# Side-chain swaps in a minibinder for shikimate kinase

The starting design is a 73-residue minibinder with three helices, modelled against shikimate kinase from Candidatus Edwardsbacteria. Every structure and outcome here is computed, not measured in an assay.

Target: MDLIFIYGPPASGKLTVAKKLAKLTGFKIFHNHLTFDSIAPIFDFGTPAFAETATAMRFKVFETACKYGLKGLIFTYCYDHPQDDKFVKQTIRVVAKNGGRVRFVQLYCGREELFKRVGDASRRKHGKIKSTAKLKLVLKQWDLFTPMPYGNSLKLDNTRLSPLKAAQMIRDHYKL

Starting design: MRELIKDGIDIAIDAAEKLPDMREFLKLVRRQVRTSPQLDEEIGMYYLKDLFDDVFEGVPVQEYEAANGDDDN

Here is the predicted structure of the unmutated complex.
Amino acid sequence: MDLIFIYGPPASGKLTVAKKLAKLTGFKIFHNHLTFDSIAPIFDFGTPAFAETATAMRFKVFETACKYGLKGLIFTYCYDHPQDDKFVKQTIRVVAKNGGRVRFVQLYCGREELFKRVGDASRRKHGKIKSTAKLKLVLKQWDLFTPMPYGNSLKLDNTRLSPLKAAQMIRDHYKL
Amino acid sequence: MRELIKDGIDIAIDAAEKLPDMREFLKLVRRQVRTSPQLDEEIGMYYLKDLFDDVFEGVPVQEYEAANGDDDN
């Protein structure tokens, strides 16, 4: 089982690339929203109970996918350096323990393009200047651009690549 | 830190305007954050990053019945 771990900041095109890669490979896509839909009706967001459940469900999906011979699974993640290093290491450990492999892909897009995309989405209805300033403050809490410290990531600059071209490069690089 | 979580969710709701299912899900999450006495700010910020990512990647949302009923009732 290949776990394709696509990481990068919001609006870097991870899901769009993941969808193209899924079409090329027949692999399934797993994203955090599926987990949140199951938990948020039961446990309040941002509580220890939410975190414990979300963590267990993520690793159970990875473990079960490997154990029952899923061919591949595409996982998209917004990696925050270094706070997510524990999660990344544990992902590698769980997948390897169950006979799988993790294949890392870093998508990146300039910080200015992220602000443009958010500004475009929110600009039309409400105090857009305030929303942009608040977004800058919120994003300052995370380092979304430093690559995770495992030196085998395929690095793709999404500024110049179509989603299909990016997916083809991922498939060809990892021989999927 | 709690105010950053609230602001972040409001920004995500505004950005999800064109994704109706994600917008309704984020309203549920917003209600939980506003009413939760056990909110842990570090845990909330950790998962808020993932919610931003989902919104701006156009994540498909599983259809579900609104848990809240109508706010207008």

The binder's third helix does most of the touching. Its Y47 rests against target F36 and F45, its F52 meets target L135, V138 and W142, and its D53 and E57 pair with target K14. Helix 2 covers target H33, F36 and F45, while helix 1 lies along the stretch from target K134 to Q141.

Each candidate is built from, and compared with, the best design so far, called the reference.

## V59→H

At first pass, V59→H seems to hurt predicted binding badly. In the reference, this helix 3 valine nestles against target L15, H31 and H33. With histidine, the binder cannot be placed reliably, so there are no new contacts to read. A larger, polar ring may fit poorly beside the two target histidines. Valine stays.

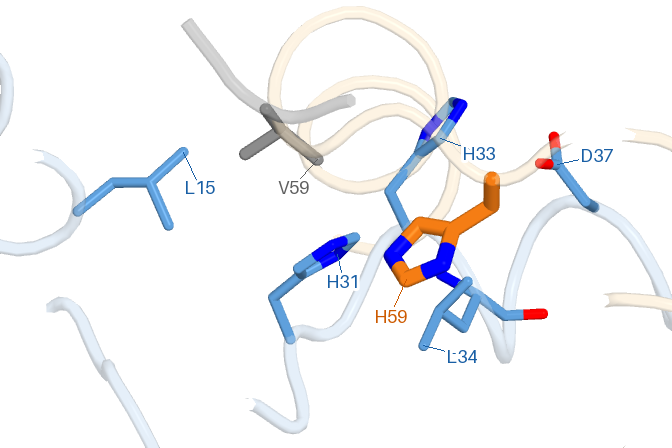
V59→H laid onto the earlier pose near target L15, H31 and H33, with the old side chain gray, the new one orange and target residues blue. These views use one predicted model apiece and draw its polar contacts as dashes; the text follows the consensus of the predictions, so the two can differ.

## V29→T/K49→E

The computed outcome of V29→T/K49→E is a large loss in target engagement. V29 in helix 2 touches target F45. K49 in helix 3 forms a salt bridge with target D84, hydrogen-bonds to the backbone of target C78 and lies against target D80 and W142.

The candidate has no trustworthy pose and is dropped. Glutamate beside two aspartates would plausibly be repelled, but threonine also makes a greasy contact more polar, and the effects cannot be separated.

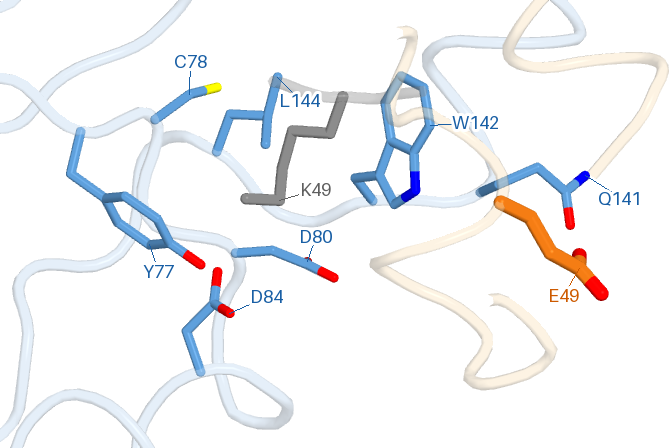
K49→E laid onto the earlier pose, near target C78, D80, D84 and W142.

## Y46→H

Modelling Y46→H suggests better binding to the target. The helix 3 tyrosine hydrogen-bonds to target Y77 and D84, while the smaller histidine keeps only the bond to D84. Elsewhere, binder Q32 gains a hydrogen bond to target D44 and binder F52 reaches target L139, though binder V59 and P60 lose touch with target H31. These mixed changes do not clearly explain the gain. H46 is carried forward.

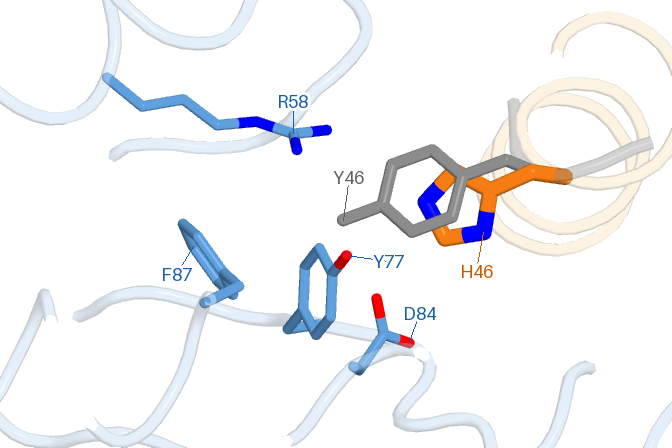
Y46→H beside target R58, Y77, D84 and F87.

## D53→Y/E57→Q

A quick look at D53→Y/E57→Q shows far weaker predicted binding. Both helix 3 acids form salt bridges with target K14, and E57 also hydrogen-bonds to the target backbone from A11 through L15. Such a run of backbone amides beside a lysine is a natural cradle for negative charge. The swaps remove both charges, which may be why no dependable pose emerges, although neither can be blamed alone. The acids stay.

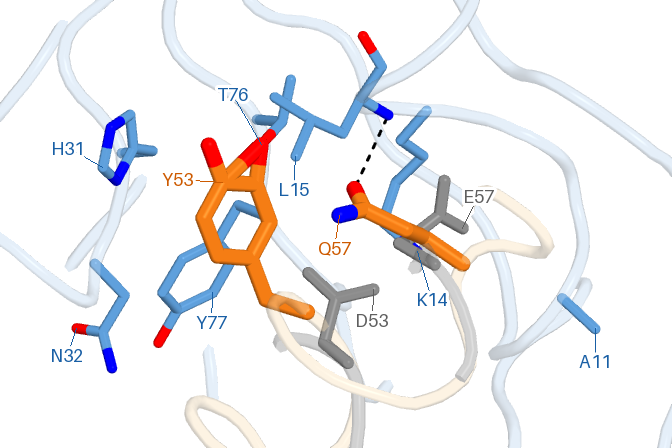
D53→Y and E57→Q near target A11, K14, L15 and N32.

## E41→P/D50→F

For E41→P/D50→F, the predicted outcome is an improvement. Position 41, at the start of helix 3, makes no lasting target contact as either residue. Further along, D50 has a salt bridge with target R58, a hydrogen bond to target N32 and contact with target F36. Phenylalanine gives up the polar bonds and settles against target N32, F36, Y77 and C78.

This partly aromatic pocket may prefer a ring to a charge that is costly to bury. Proline could also help by steadying the helix's first turn, so the credit belongs to the pair. Both join the reference.

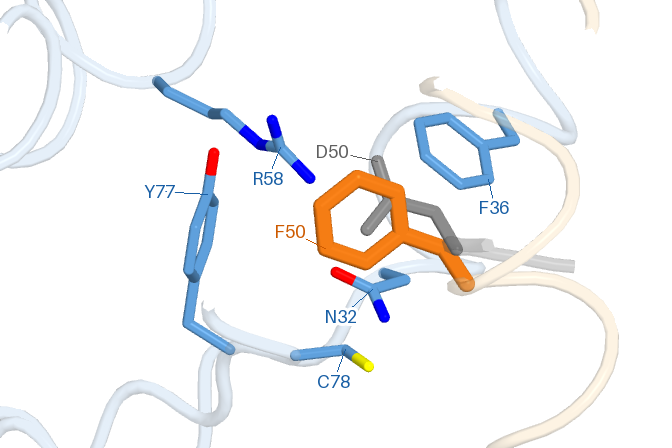
D50→F among target N32, F36, R58, Y77 and C78.

## P60→Q

Evaluating P60→Q points to stronger predicted binding. Proline at this helix 3 position has no steady hold on the target, whereas glutamine hydrogen-bonds to the backbone of target A11 and G13. Binder E57 also picks up a backbone hydrogen bond at target A11. A fuller grip on this loop is a likely reason, and removing a proline from within a helix may help too. Q60 is kept.

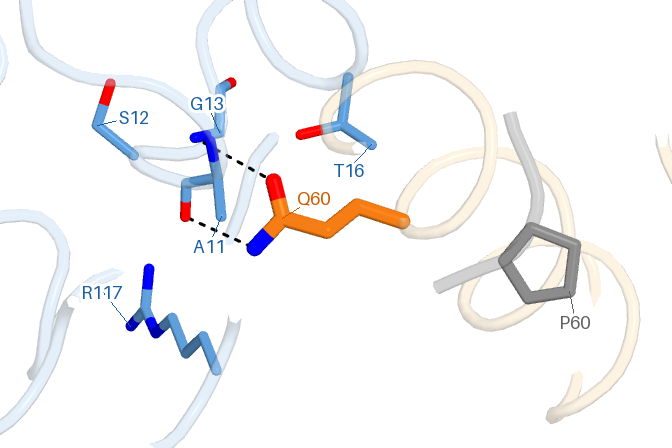
P60→Q near target A11, S12 and G13, with the old binder laid onto the new pose.

## D70→V/D72→Y

On a first reading, D70→V/D72→Y seems neutral for predicted binding. Neither aspartate in the binder's tail holds the target steadily, and neither does V70. Y72 makes a hydrogen bond through its backbone to target K23, but one bond from a probably mobile tail may be worth little. The reference stands.

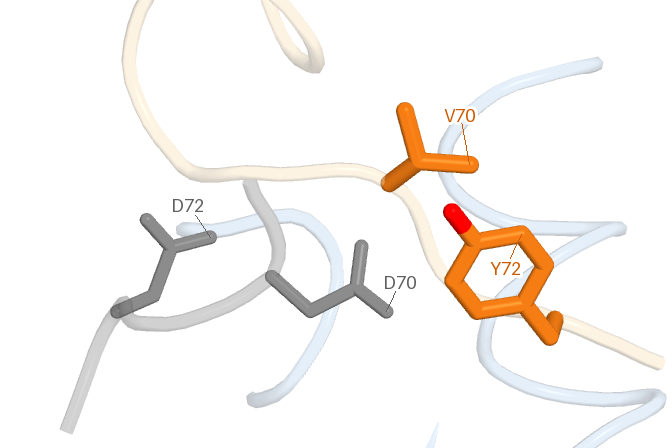
D70→V and D72→Y, with the old binder laid onto the new pose and no target residue close enough to draw.

## D7→Y

The modelled result of D7→Y is no real change in engagement. The helix 1 aspartate forms a salt bridge with target K134, and tyrosine loses that pairing while still leaning on the lysine. Either the bridge adds little or the ring's packing makes up for it. D7 stays.

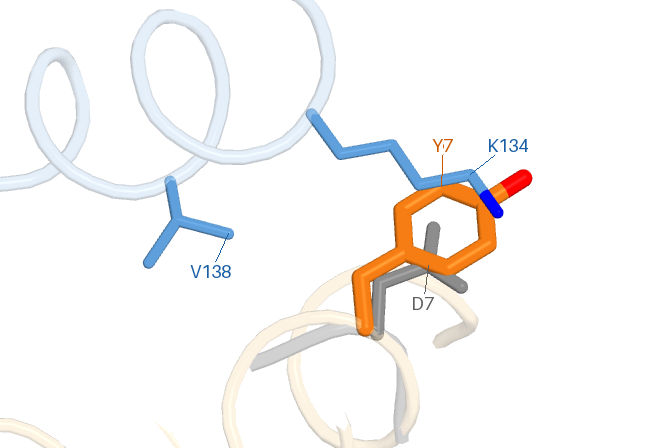
D7→Y beside target K134 and V138.

## Q38→M

The prediction for Q38→M suggests unchanged binding. This residue sits in the loop between helices 2 and 3, where glutamine and methionine both touch target T47. The two are similar in length, and the contact apparently does not need a polar tip. The swap is not kept.

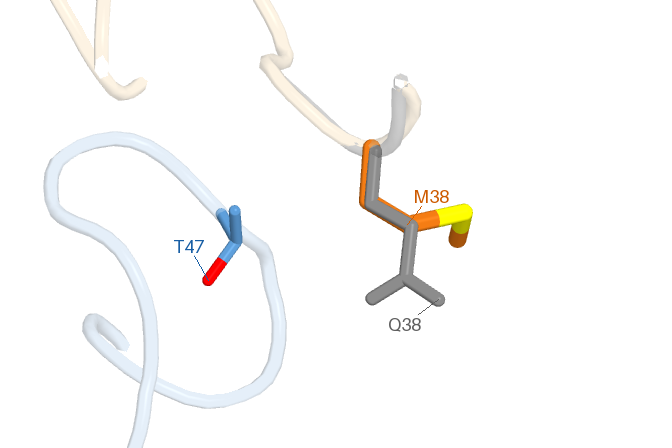
Q38→M beside target T47.

## Y47→M/F52→Y

At a glance, Y47→M/F52→Y leaves predicted binding about where it was. In helix 3, methionine preserves the tyrosine's contacts with target F36, F45, F50 and A51, trading target A54 for G46. Tyrosine at binder position 52 still meets target P10, V138 and W142 but loses target L135 and L139.

Both greasy patches stay largely covered, which may explain the tolerance, though opposing effects could also cancel. Neither swap is adopted.

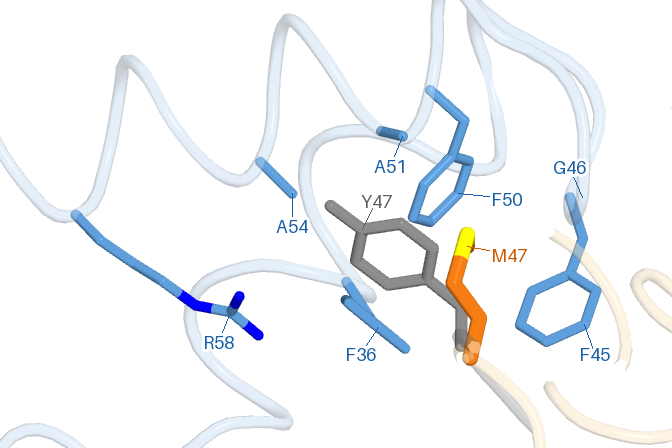
Y47→M among target F36, F45, G46, F50, A51 and A54.

## L4→V

Computed engagement after L4→V comes out about the same. The shorter valine in helix 1 reaches the same target residues as leucine: L137, V138 and Q141. A smaller hydrophobic side chain seems sufficient here, but offers no advantage, so L4 remains.

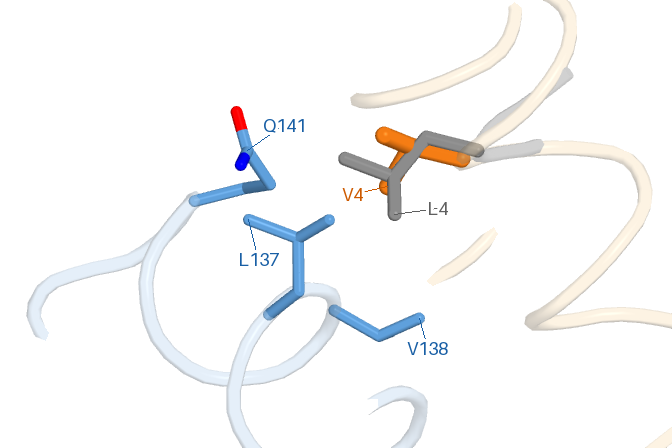
L4→V against target L137, V138 and Q141.

## F50→A/D53→Y

Modelling F50→A/D53→Y suggests much poorer binding. Binder F50 spans target F36, R58, Y77 and C78, and alanine keeps only the contact with F36. Binder Y53 lies against target K14 and hydrogen-bonds to target T76, but the salt bridge is gone.

An emptied pocket and a lost charge pair could both contribute. Both candidates containing D53→Y fall far behind, which casts suspicion on that swap without isolating it. The reference is unchanged.

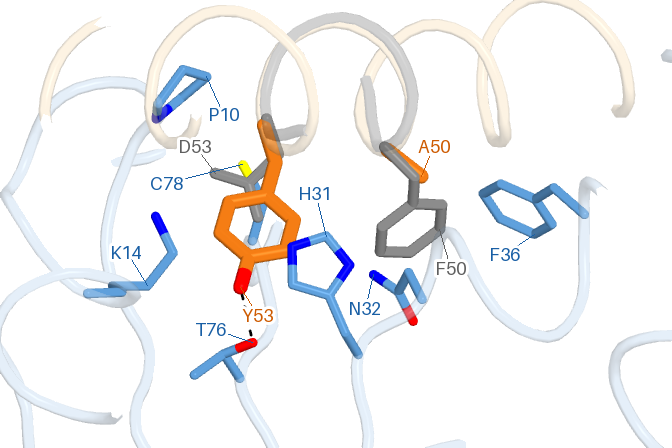
F50→A and D53→Y near target K14, F36, T76 and C78.

## G44→V

A quick check of G44→V finds little effect on predicted binding. The helix 3 glycine only grazes target F45 and G46. Valine makes firmer contact with target G46, while binder V33 loses its contact with target F45. There seems to be room for a side chain but no net reward, and glycine stays.

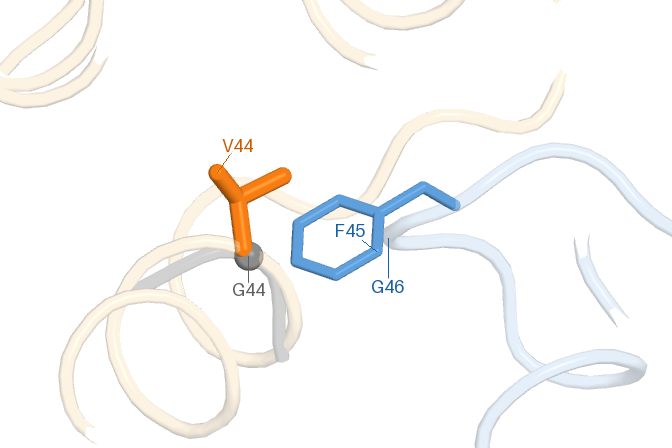
G44→V beside target F45 and G46.

## L4→P/D54→I

The expected outcome of L4→P/D54→I is essentially no change in binding. Proline gives up most of leucine's helix 1 contacts, just brushing target V138. In helix 3, isoleucine keeps the aspartate's contact with target H33 and adds target F36. A gain at one site might offset a loss at the other, or both may matter little. The pair is set aside.

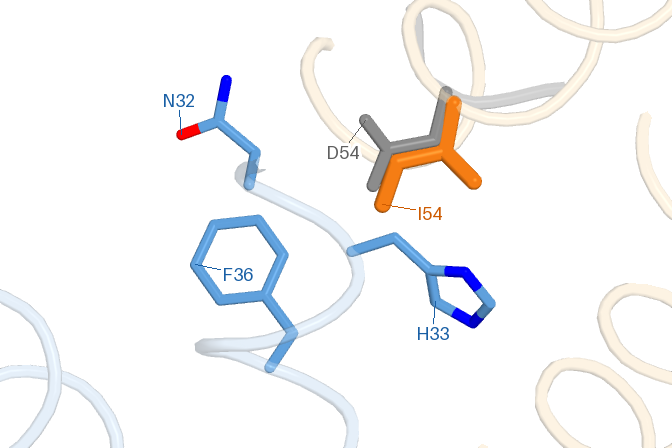
D54→I near target N32, H33 and F36.

## Q38→Y

Assessing Q38→Y suggests much the same predicted binding. Tyrosine touches target T47, just as glutamine and methionine do. With an amide, a thioether and an aromatic ring faring alike, this loop position appears fairly indifferent to side-chain chemistry. Q38 remains.

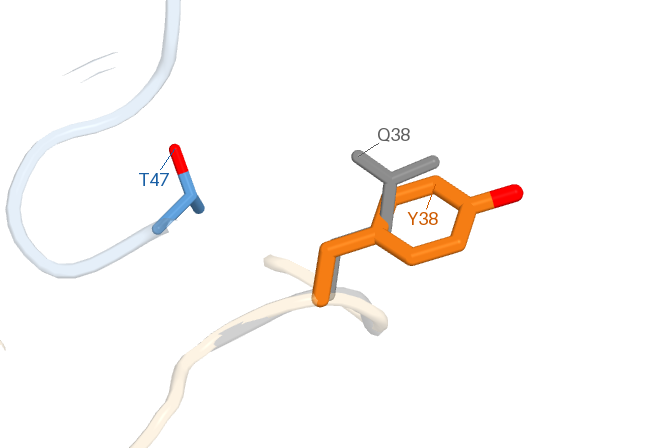
Q38→Y beside target T47.

## H46→Y/N73→D

At first pass, H46→Y/N73→D seems binding-neutral in the prediction. In the current reference, H46 hydrogen-bonds to target Q83. Tyrosine still touches that residue and restores the bonds to target Y77 and D84. Binder position 73, at the end of the tail, has no stable contact either way.

The earlier advantage of histidine may therefore depend on the surrounding sequence, or the tail swap may mask a difference. The reference holds.

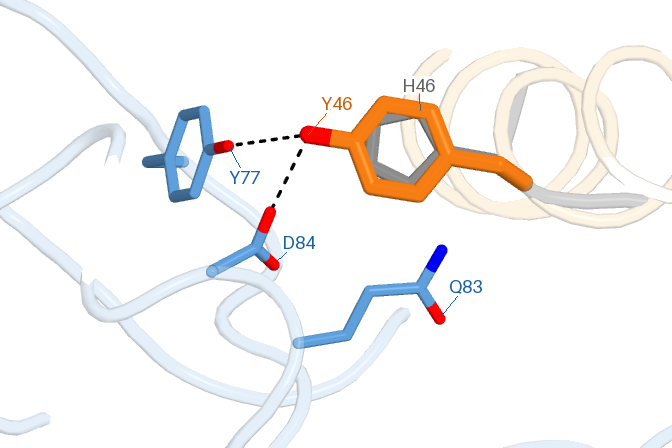
H46→Y beside target Y77, Q83 and D84.

## The best design and what the target favors

The top-ranked design carries E41→P/Y46→H/D50→F/P60→Q. Its predicted binding is far better than the starting design's, and its interface is modelled with confidence.

Final design: MRELIKDGIDIAIDAAEKLPDMREFLKLVRRQVRTSPQLDPEIGMHYLKFLFDDVFEGVQVQEYEAANGDDDN

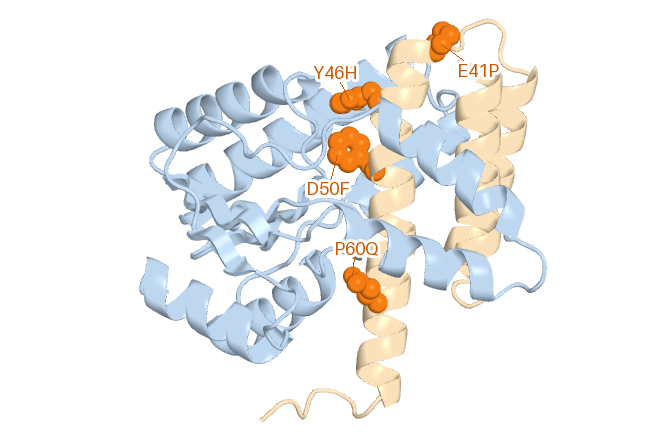
The final complex, with the target pale blue, the binder pale orange and side chains that differ from the start as orange spheres.

The predictions favor a binder whose third helix combines well-placed charges with broad hydrophobic packing. Acids at binder positions 53 and 57 pair with target K14, and glutamine at 60 joins E57 in bonding to the target backbone around A11 and G13. Lysine at binder position 49 suits the acidic patch at target D80 and D84.

For packing, the favored design puts phenylalanine at binder position 50, against target F36, Y77 and C78. Large, mostly nonpolar side chains at binder positions 47 and 52 cover the patches around target F45 and W142. Histidine at binder position 46 is favored in the starting sequence, though tyrosine may serve equally well in the later one. The swaps tried at binder positions 4, 7, 38, 44 and 54, and in the tail, make little net difference.

The predictions argue against histidine at binder position 59 and proline at 60. They also disfavor reversing the charge at 49, removing the acids at 53 and 57, and shrinking 50 to alanine, although those warnings all rest on paired swaps.